Target, a bacterial PIN-like domain-containing protein: MAKTVLFIDFENIQTIDLPTLKDSDVEIKIFVGESQQKIPFDLVRSAQEFGGSIEWVKIDGTGKNALDFHIAFYLGRLSAAAQRSASFIILSKDTGFDPLVRYVKRHHIACRRINSILELSKRGELLTLSNELVDKVMENLSKIHKNRRPRTRKTLHQHIHGLFQKKESEATINTLIDALFVQNKLAEENNKLIYHF

Starting nanobody, numbered sequentially along the chain: EVQLVESGGGQVETGGSLRLSCQASGSLDDLLFVAWFRQRPGKEREFVATIMIASGRTTYGSSVKGRFTISRDNAKSTVYLQMNSLKPEDTAVYYCYALQLGGESWGQGTQVTVSS

Predicted starting complex, target first:
């Protein structure tokens, strides 16, 4: 996928868990309002780990809606500069951005508004992963007595690969297994799996 | 590429009013926003007001808030700047600016002169 740009409405979103995005290929723009005189030190420290991938933008101008002007400015200029597909995400609970999101989507640019940074993190994606493949794996494993289930990640991978008749990629199967760990359905101790179901 | 034509500038006394117009060559619905900027003598261009086309939301520079109002008429593809309670400090060339996905456009500017 093309580069993702995340716009953060800091006045609207009071808590930002930036470390959840550390392994993501995301450029981040944090918009700080004119009345925002204090930024938590832990947030600043976390942001430093992103280097040039994060930019702090002080909002200039007056009025409650200055932010959507700044976001629209970045959207217009970044879409003009980038020849590749770019994806844009607005982190804000302000639904007043939804007309802008719809406009951008009508012009074939990927854009969405999210309420929580967890919707973007790999961990957050894994925590909320729910599909027929996950359900099929859980159902199949639940029918097997615990002492007969795969004991290692490698043998679990082989088991799931066979369950899907070798039609699912290695990457897909690894994602399913990662989701089971993140959802606390699996744990590992001394290179052996522990099933919590 | 949208073309922008400003009009409505001129000379006015302190405390007076003027209304600037910015007519776009195409539908306003193709734009992200339309804004007014101004350049006062000897100064850099500064932000005055903007209107987000999709939402209708507006934002003003602090020096003009409460005195200036930006508005639009979609049927005429025109954006207006109503300037009230004018001061000599408002003397400037006023520029219309439009941003669309893929490009930006500036008008050629209209002179506003506020005499004391």
């Amino acid at each position: 996928m093309a580069k993702t740009v995340l716009f953060i409405d800091f006045e609207n979103i009071q808590t930002i868990d930036l470390p959840t995005l550390k392994d993501s290929d995301v450029e981040i723009k944090i918009f700080v309002g004119e009345s925002q005189q204090k930024i938590p030190f832990d947030l600043v420290r976390s942001a430093q780990e992103f280097g040039g991938s994060i930019e702090w933008v002080k909002i200039d101008g007056t009025g409650k809606n200055a932010l959507d002007f700044h976001i629209a400015f970045y959207l217009g200029r970044l879409s003009a500069a980038a020849q590749r597909s770019a994806s844009f995400i607005i982190l804000s609970k302000d639904t007043g951005f939804d007309p802008l999101v719809r406009y951008v989507k009508r012009h074939h640019i990927a854009c969405r508004r999210i309420n929580s940074i967890l919707e973007l993190s790999k961990r957050g994606e894994l925590l909320t992963l729910s599909n027929e493949l996950v359900d099929k794996v859980m159902e199949n494993l639940s029918k097997i007595h615990k002492n007969r289930r795969p004991r290692t990640r490698k043998t679990l991978h082989q088991h799931i690969h066979g369950l899907f008749q070798k039609k699912e990629s290695e990457a897909t199967i690894n994602t399913l297994i990662d989701a089971l760990f993140v959802q606390n359905k699996l744990a590992e101790e001394n290179n052996k799996l522990i099933y919590h179901f | 590429e949208v073309q922008l034509v400003e009009s409505g500038g001129g000379q006015v006394e302190t405390g007076g009013s003027l209304r600037l117009s910015c007519q776009a060559s195409g539908s306003l619905d193709d734009l992200l926003f339309v804004a007014w900027f101004r350049q006062r003598p000897g100064k850099e261009r500064e932000f005055v007001a903007t209107i987000m086309i999709a939402s209708g939301r507006t934002t003003y520079g602090s020096s003009v808030k409460g005195r200036f109002t930006i508005s639009r008429d979609n049927a005429k593809s025109t954006v207006y700047l109503q300037m009230n309670s004018l001061k000599p400090e408002d003397t400037a060339v006023y520029y219309c600016y439009a941003l669309q996905l893929g490009g930006e456009s500036w008008g050629q500017g209209t002179q506003v002169t506020v005499s004391s």

Every structure here is modeled, and every binding outcome is a prediction drawn from those models, not a measurement.

## Trial 1: R57→L

Binder R57, in CDR2, forms salt bridges with target D68 and D94, hydrogen-bonds to N65 and rests against G96. With leucine there, the nanobody is predicted to bind far more weakly. No reliable bound arrangement emerges, probably because a short, neutral side chain cannot pair with the acidic patch. The starting design remains the running best.

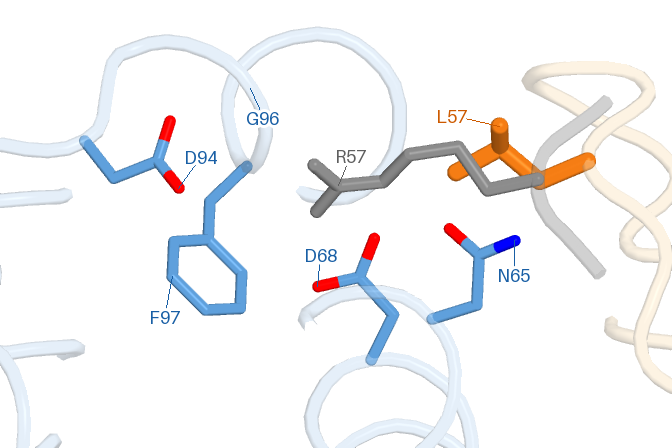
R57→L near target N65, D68, D94 and G96, with the old side chain gray, the new one orange and target residues blue. The close-ups each come from a single predicted structure, whose polar contacts are dashed; the description keeps to bonds found in a majority of the models.

## Trial 2: T50→V, M52→L, L99→V

In CDR2, T50 touches target F69, and M52 touches target D68, A72 and L100. In CDR3, L99 lies against target F73 and G76. Together the substitutions are computed to be favorable, and all three enter the running best.

V50 keeps target F69, L52 meets target D68 and F69, and V99 only grazes the target. The backbones of binder T58 and G102 gain hydrogen bonds to target N65 and S79 respectively, while binder F47 and Y60 lose their contacts. A better nonpolar fit around F69 may help, but no single substitution can take the credit.

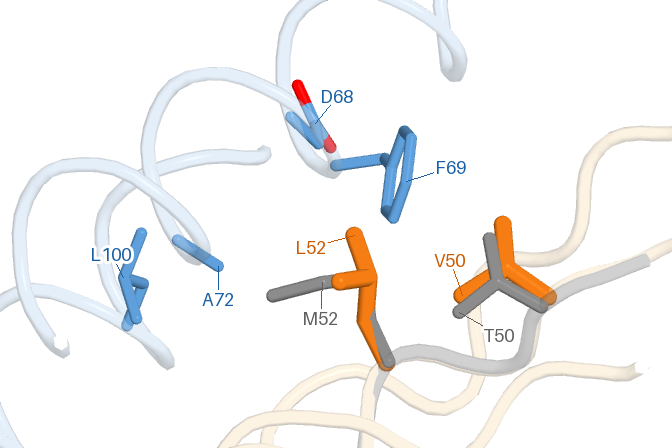
M52→L and T50→V beside target D68, F69, A72 and L100.

## Trial 3: V50→Y, L101→V, E104→M

Binder V50 contacts target F69. In CDR3, L101 sits against target Y103, H107 and I109, and E104 brushes target F73. This combination is predicted to weaken binding greatly and is dropped. The model cannot place it with confidence. Crowding by tyrosine or the shorter reach of valine could be responsible, but the effects are not separable.

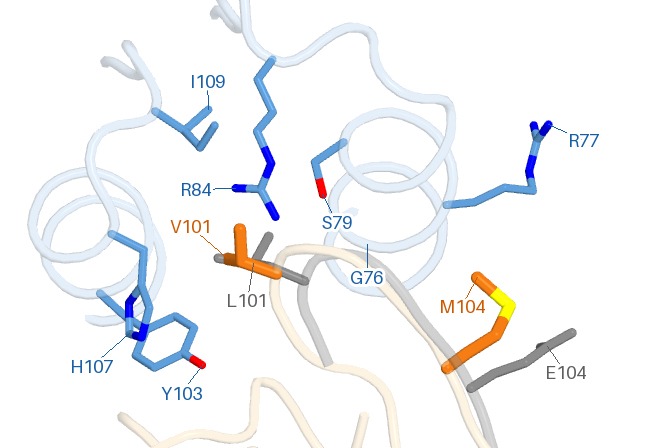
L101→V and E104→M with target R77, Y103, H107 and I109.

## Trial 4: L31→Y

L31, in CDR1, hydrogen-bonds to target Y103 through its backbone. The tyrosine variant is predicted to bind more weakly, so leucine stays. Its placement is uncertain, and the old contact does not explain the loss, since tyrosine offers the same backbone.

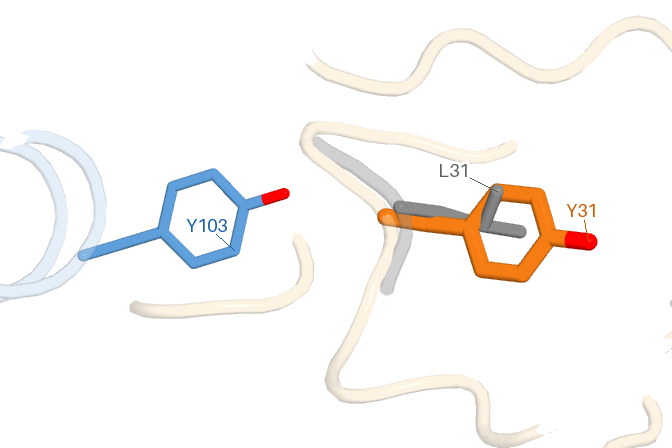
L31→Y next to target Y103.

## Trial 5: L32→S

In the running best, L32 of CDR1 leans on target A72 and Y103. Serine is computed to be strongly unfavorable and is not kept. No dependable complex results. A small polar side chain likely leaves this nonpolar stretch of helix surface uncovered.

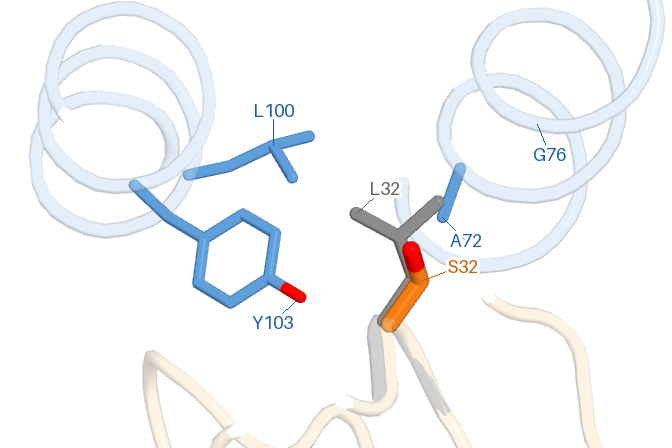
L32→S, overlaid on the earlier design's pose, with target A72, G76, L100 and Y103.

## Trial 6: V99→M

Binder V99 makes only glancing contact with target A72, F73 and G76. Methionine is predicted to strengthen binding and joins the running best.

M99 settles against target F73, G76 and R77, suggesting that its longer, flexible chain fills space that valine leaves open. Elsewhere, binder E104 regains a salt bridge to target R77, and framework F47 and Y60 return to target F69 and T62 respectively. Binder A54 loses target Y103.

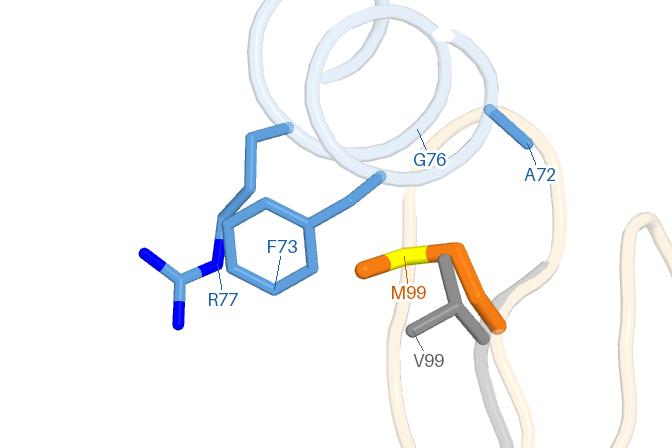
V99→M against target A72, F73, G76 and R77.

## Trial 7: S55→I

S55, in CDR2, rests on target P99. The change to isoleucine is computed to be unfavorable, and serine is retained.

I55 touches target D68 and L100 instead. Binder A54 shifts from target P99 to Y103, and binder R57 loses both its salt bridge to target D94 and its contact with G96. The branched side chain appears to gain its packing by disturbing the rest of the loop.

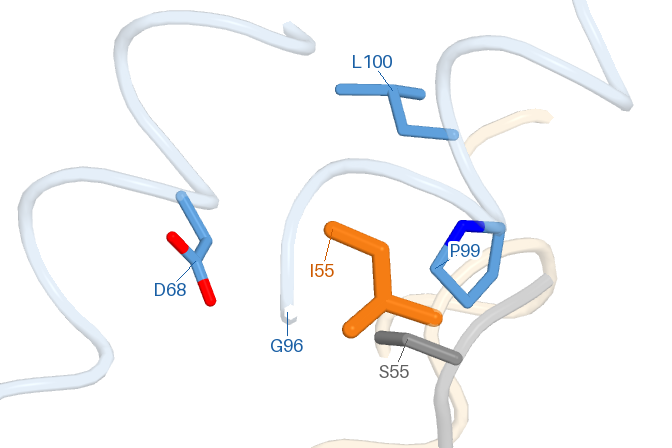
S55→I among target D68, G96, P99 and L100.

## Trial 8: L32→F

Binder L32 now contacts target Y103. With phenylalanine, the design is predicted to bind much more weakly, leaving the running best unchanged.

F32 reaches target G76, Y103 and V104, and binder Y97 picks up target F73, but binder L101 loses target Y103. The ring may compete with L101 for the same surface. Alongside the serine result, this suggests that position 32 needs a nonpolar side chain of moderate size.

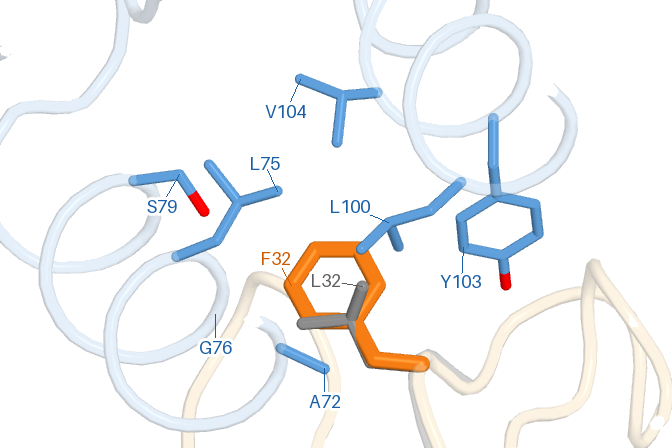
L32→F with target G76, Y103 and V104.

## Trial 9: M99→E

M99, in CDR3, lies along target F73, G76 and R77. Glutamate is predicted to weaken binding sharply, so methionine stays.

The nanobody adopts a different pose, in which E99 hydrogen-bonds to target S121 and forms a salt bridge with R123. Burying a charge against target F73 and G76 is probably too costly, even with R77 nearby.

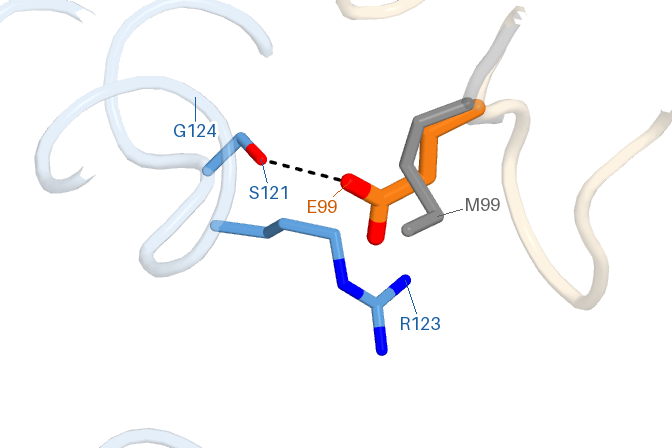
M99→E, with the earlier binder overlaid on the variant's pose, near target S121, R123 and G124.

## Trial 10: L52→V, L101→Y, G103→D

Binder L52 touches target D68 and F69, and binder L101 touches target Y103, H107 and I109. G103, in CDR3, has no consistent partner. The set is computed to be highly unfavorable and is discarded. The model finds no convincing placement. Lost reach at 52, extra bulk at 101 or a stiffer, charged loop at 103 could each contribute.

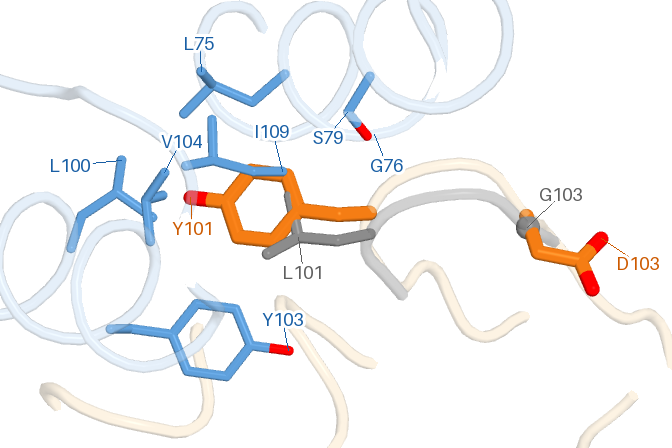
L101→Y and G103→D, overlaid on the earlier design's pose, with target S79, Y103, V104 and I109.

## Trial 11: V50→T

V50 sits against target F69, and this substitution restores the starting CDR2 residue. Predicted binding is essentially unchanged, and the running best keeps valine.

T50 also contacts target F69, likely because the two side chains share a compact, branched shape. Binder T59 moves its hydrogen bond from the backbone of target T62 to that of N65, and binder L101 adds target V104. The result hints that T50→V is not the main source of the gain in trial 2.

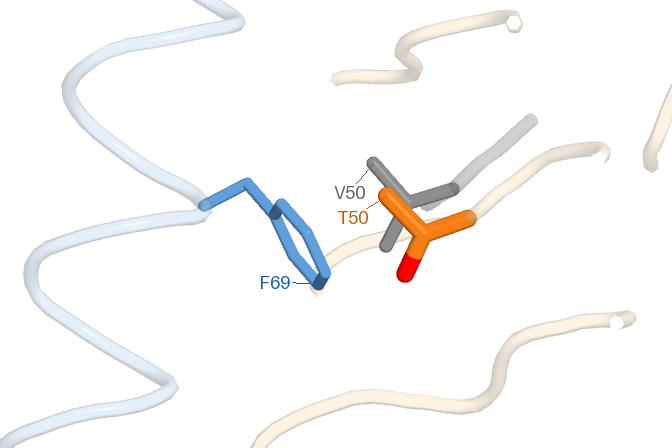
V50→T beside target F69.

## Trial 12: G102→S

G102, in CDR3, makes a backbone hydrogen bond to target S79. The serine variant is predicted to bind more tightly and becomes the running best.

S102 itself only skims target A80. However, the backbone of neighboring L101 now hydrogen-bonds to target S79 and to the backbone of A80, and binder Y97 meets target F73. Serine is less flexible than glycine and may favor a loop shape that allows these contacts.

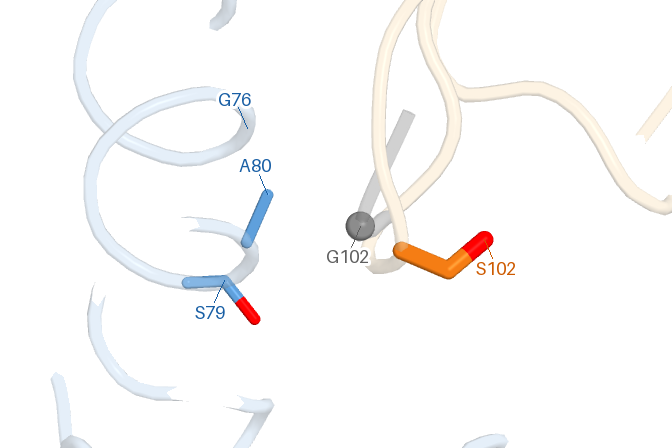
G102→S near target G76, S79 and A80.

## Trial 13: L101→G

Besides those backbone bonds, binder L101 nestles against target Y103, V104, H107 and I109. Removing its side chain is computed to be very unfavorable, and leucine is kept.

G101 retains only the backbone bond to target A80. The backbone of binder D29 gains hydrogen bonds to target Y103 and H107, while binder R57 loses its packing against target D68. The missing hydrophobic contact at 101 is the likely main cost.

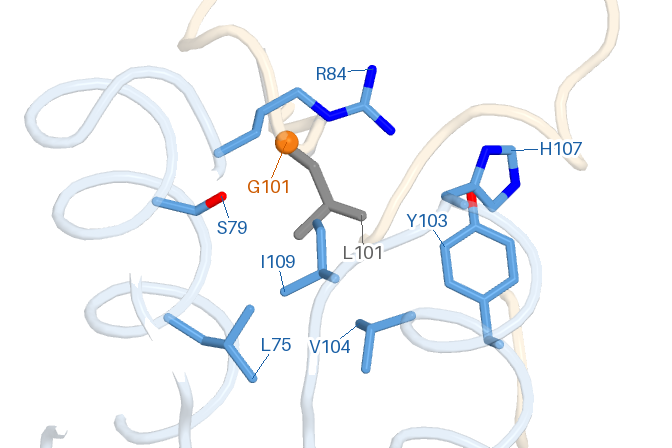
L101→G with target Y103, V104, H107 and I109.

## Trial 14: L32→D, T58→L, T59→W

Binder L32 contacts target Y103. In CDR2, the T58 backbone hydrogen-bonds to target N65, and T59 rests on target N65 and A66. These substitutions are predicted to weaken binding severely, and none is carried forward. The bound geometry is unresolved. Aspartate conflicts with the apparent nonpolar preference at 32, though the larger residues at 58 and 59 may also interfere.

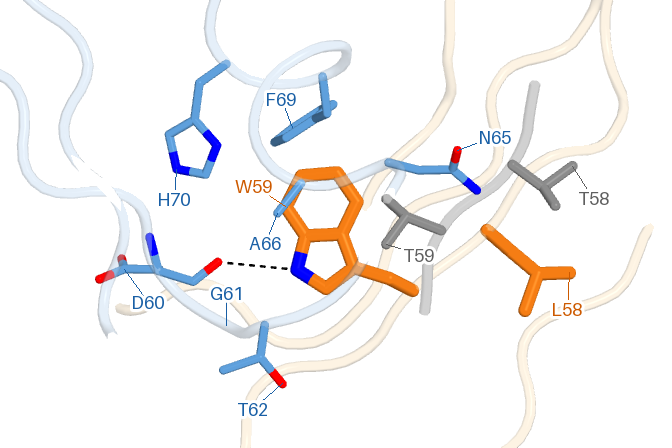
T59→W and T58→L near target T62, N65, A66 and F69.

## Trial 15: D29→N, L31→S, F33→Y

All three positions lie in CDR1. D29 lightly touches target Y103, R106 and H107, the L31 backbone bonds to target Y103, and F33 presses against target F69, A72 and F73. The variant is predicted to bind far more weakly and is set aside. It yields no trustworthy pose. A hydroxyl at 33 may suit this nonpolar patch poorly, but the trial does not isolate it.

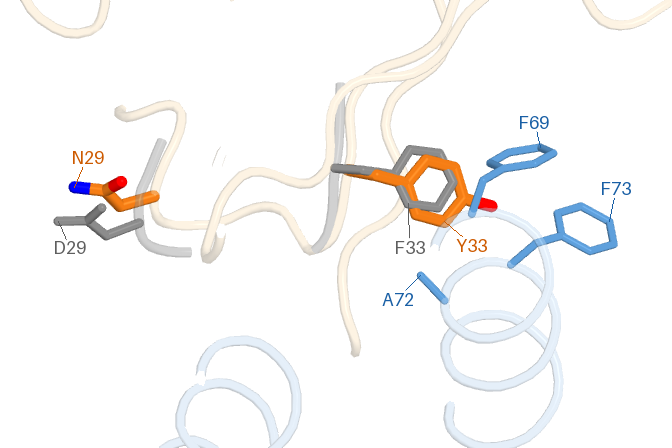
F33→Y and D29→N with target F69, A72 and F73.

## The resulting design

The overall best is the design from trial 12, carrying T50→V, M52→L, L99→M and G102→S. It is predicted to bind much more tightly than the start, with moderate confidence in the modeled interface.

Final sequence: EVQLVESGGGQVETGGSLRLSCQASGSLDDLLFVAWFRQRPGKEREFVAVILIASGRTTYGSSVKGRFTISRDNAKSTVYLQMNSLKPEDTAVYYCYAMQLSGESWGQGTQVTVSS

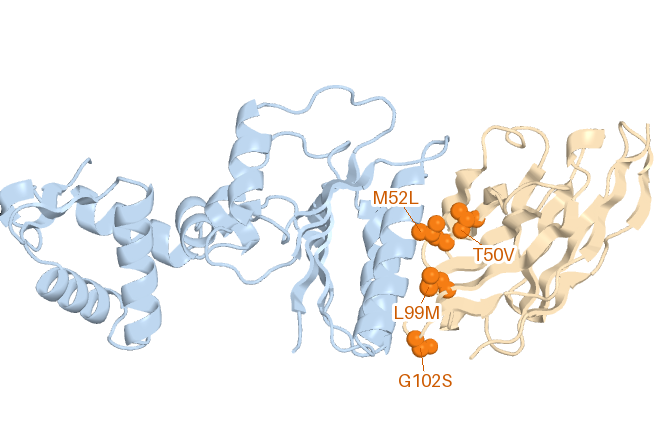
The whole final complex, with the target pale blue, the binder pale orange and side chains that differ from the start as orange spheres.

## What the target wants

The predictions favor well-fitted nonpolar side chains across the target's helices. Binder F33, F47, V50, L52, Y97 and M99 cover the face around target F69 and F73. Methionine outperforms valine at 99, while valine and threonine serve about equally at 50. Around target Y103, leucine is the preferred residue among those tried at binder positions 32 and 101.

Polar contacts flank this core. The models favor arginine at binder 57 for target D68 and D94, a small residue at 55, and serine over glycine at 102, where CDR3 runs past target S79 and A80. Binder E104 pairs with target R77, though it is never tested alone.

The predictions argue against removing the charge at 57, placing a negative charge at 99, stripping the side chain from 101, adding branched bulk at 55, or making 32 either small and polar or large and aromatic.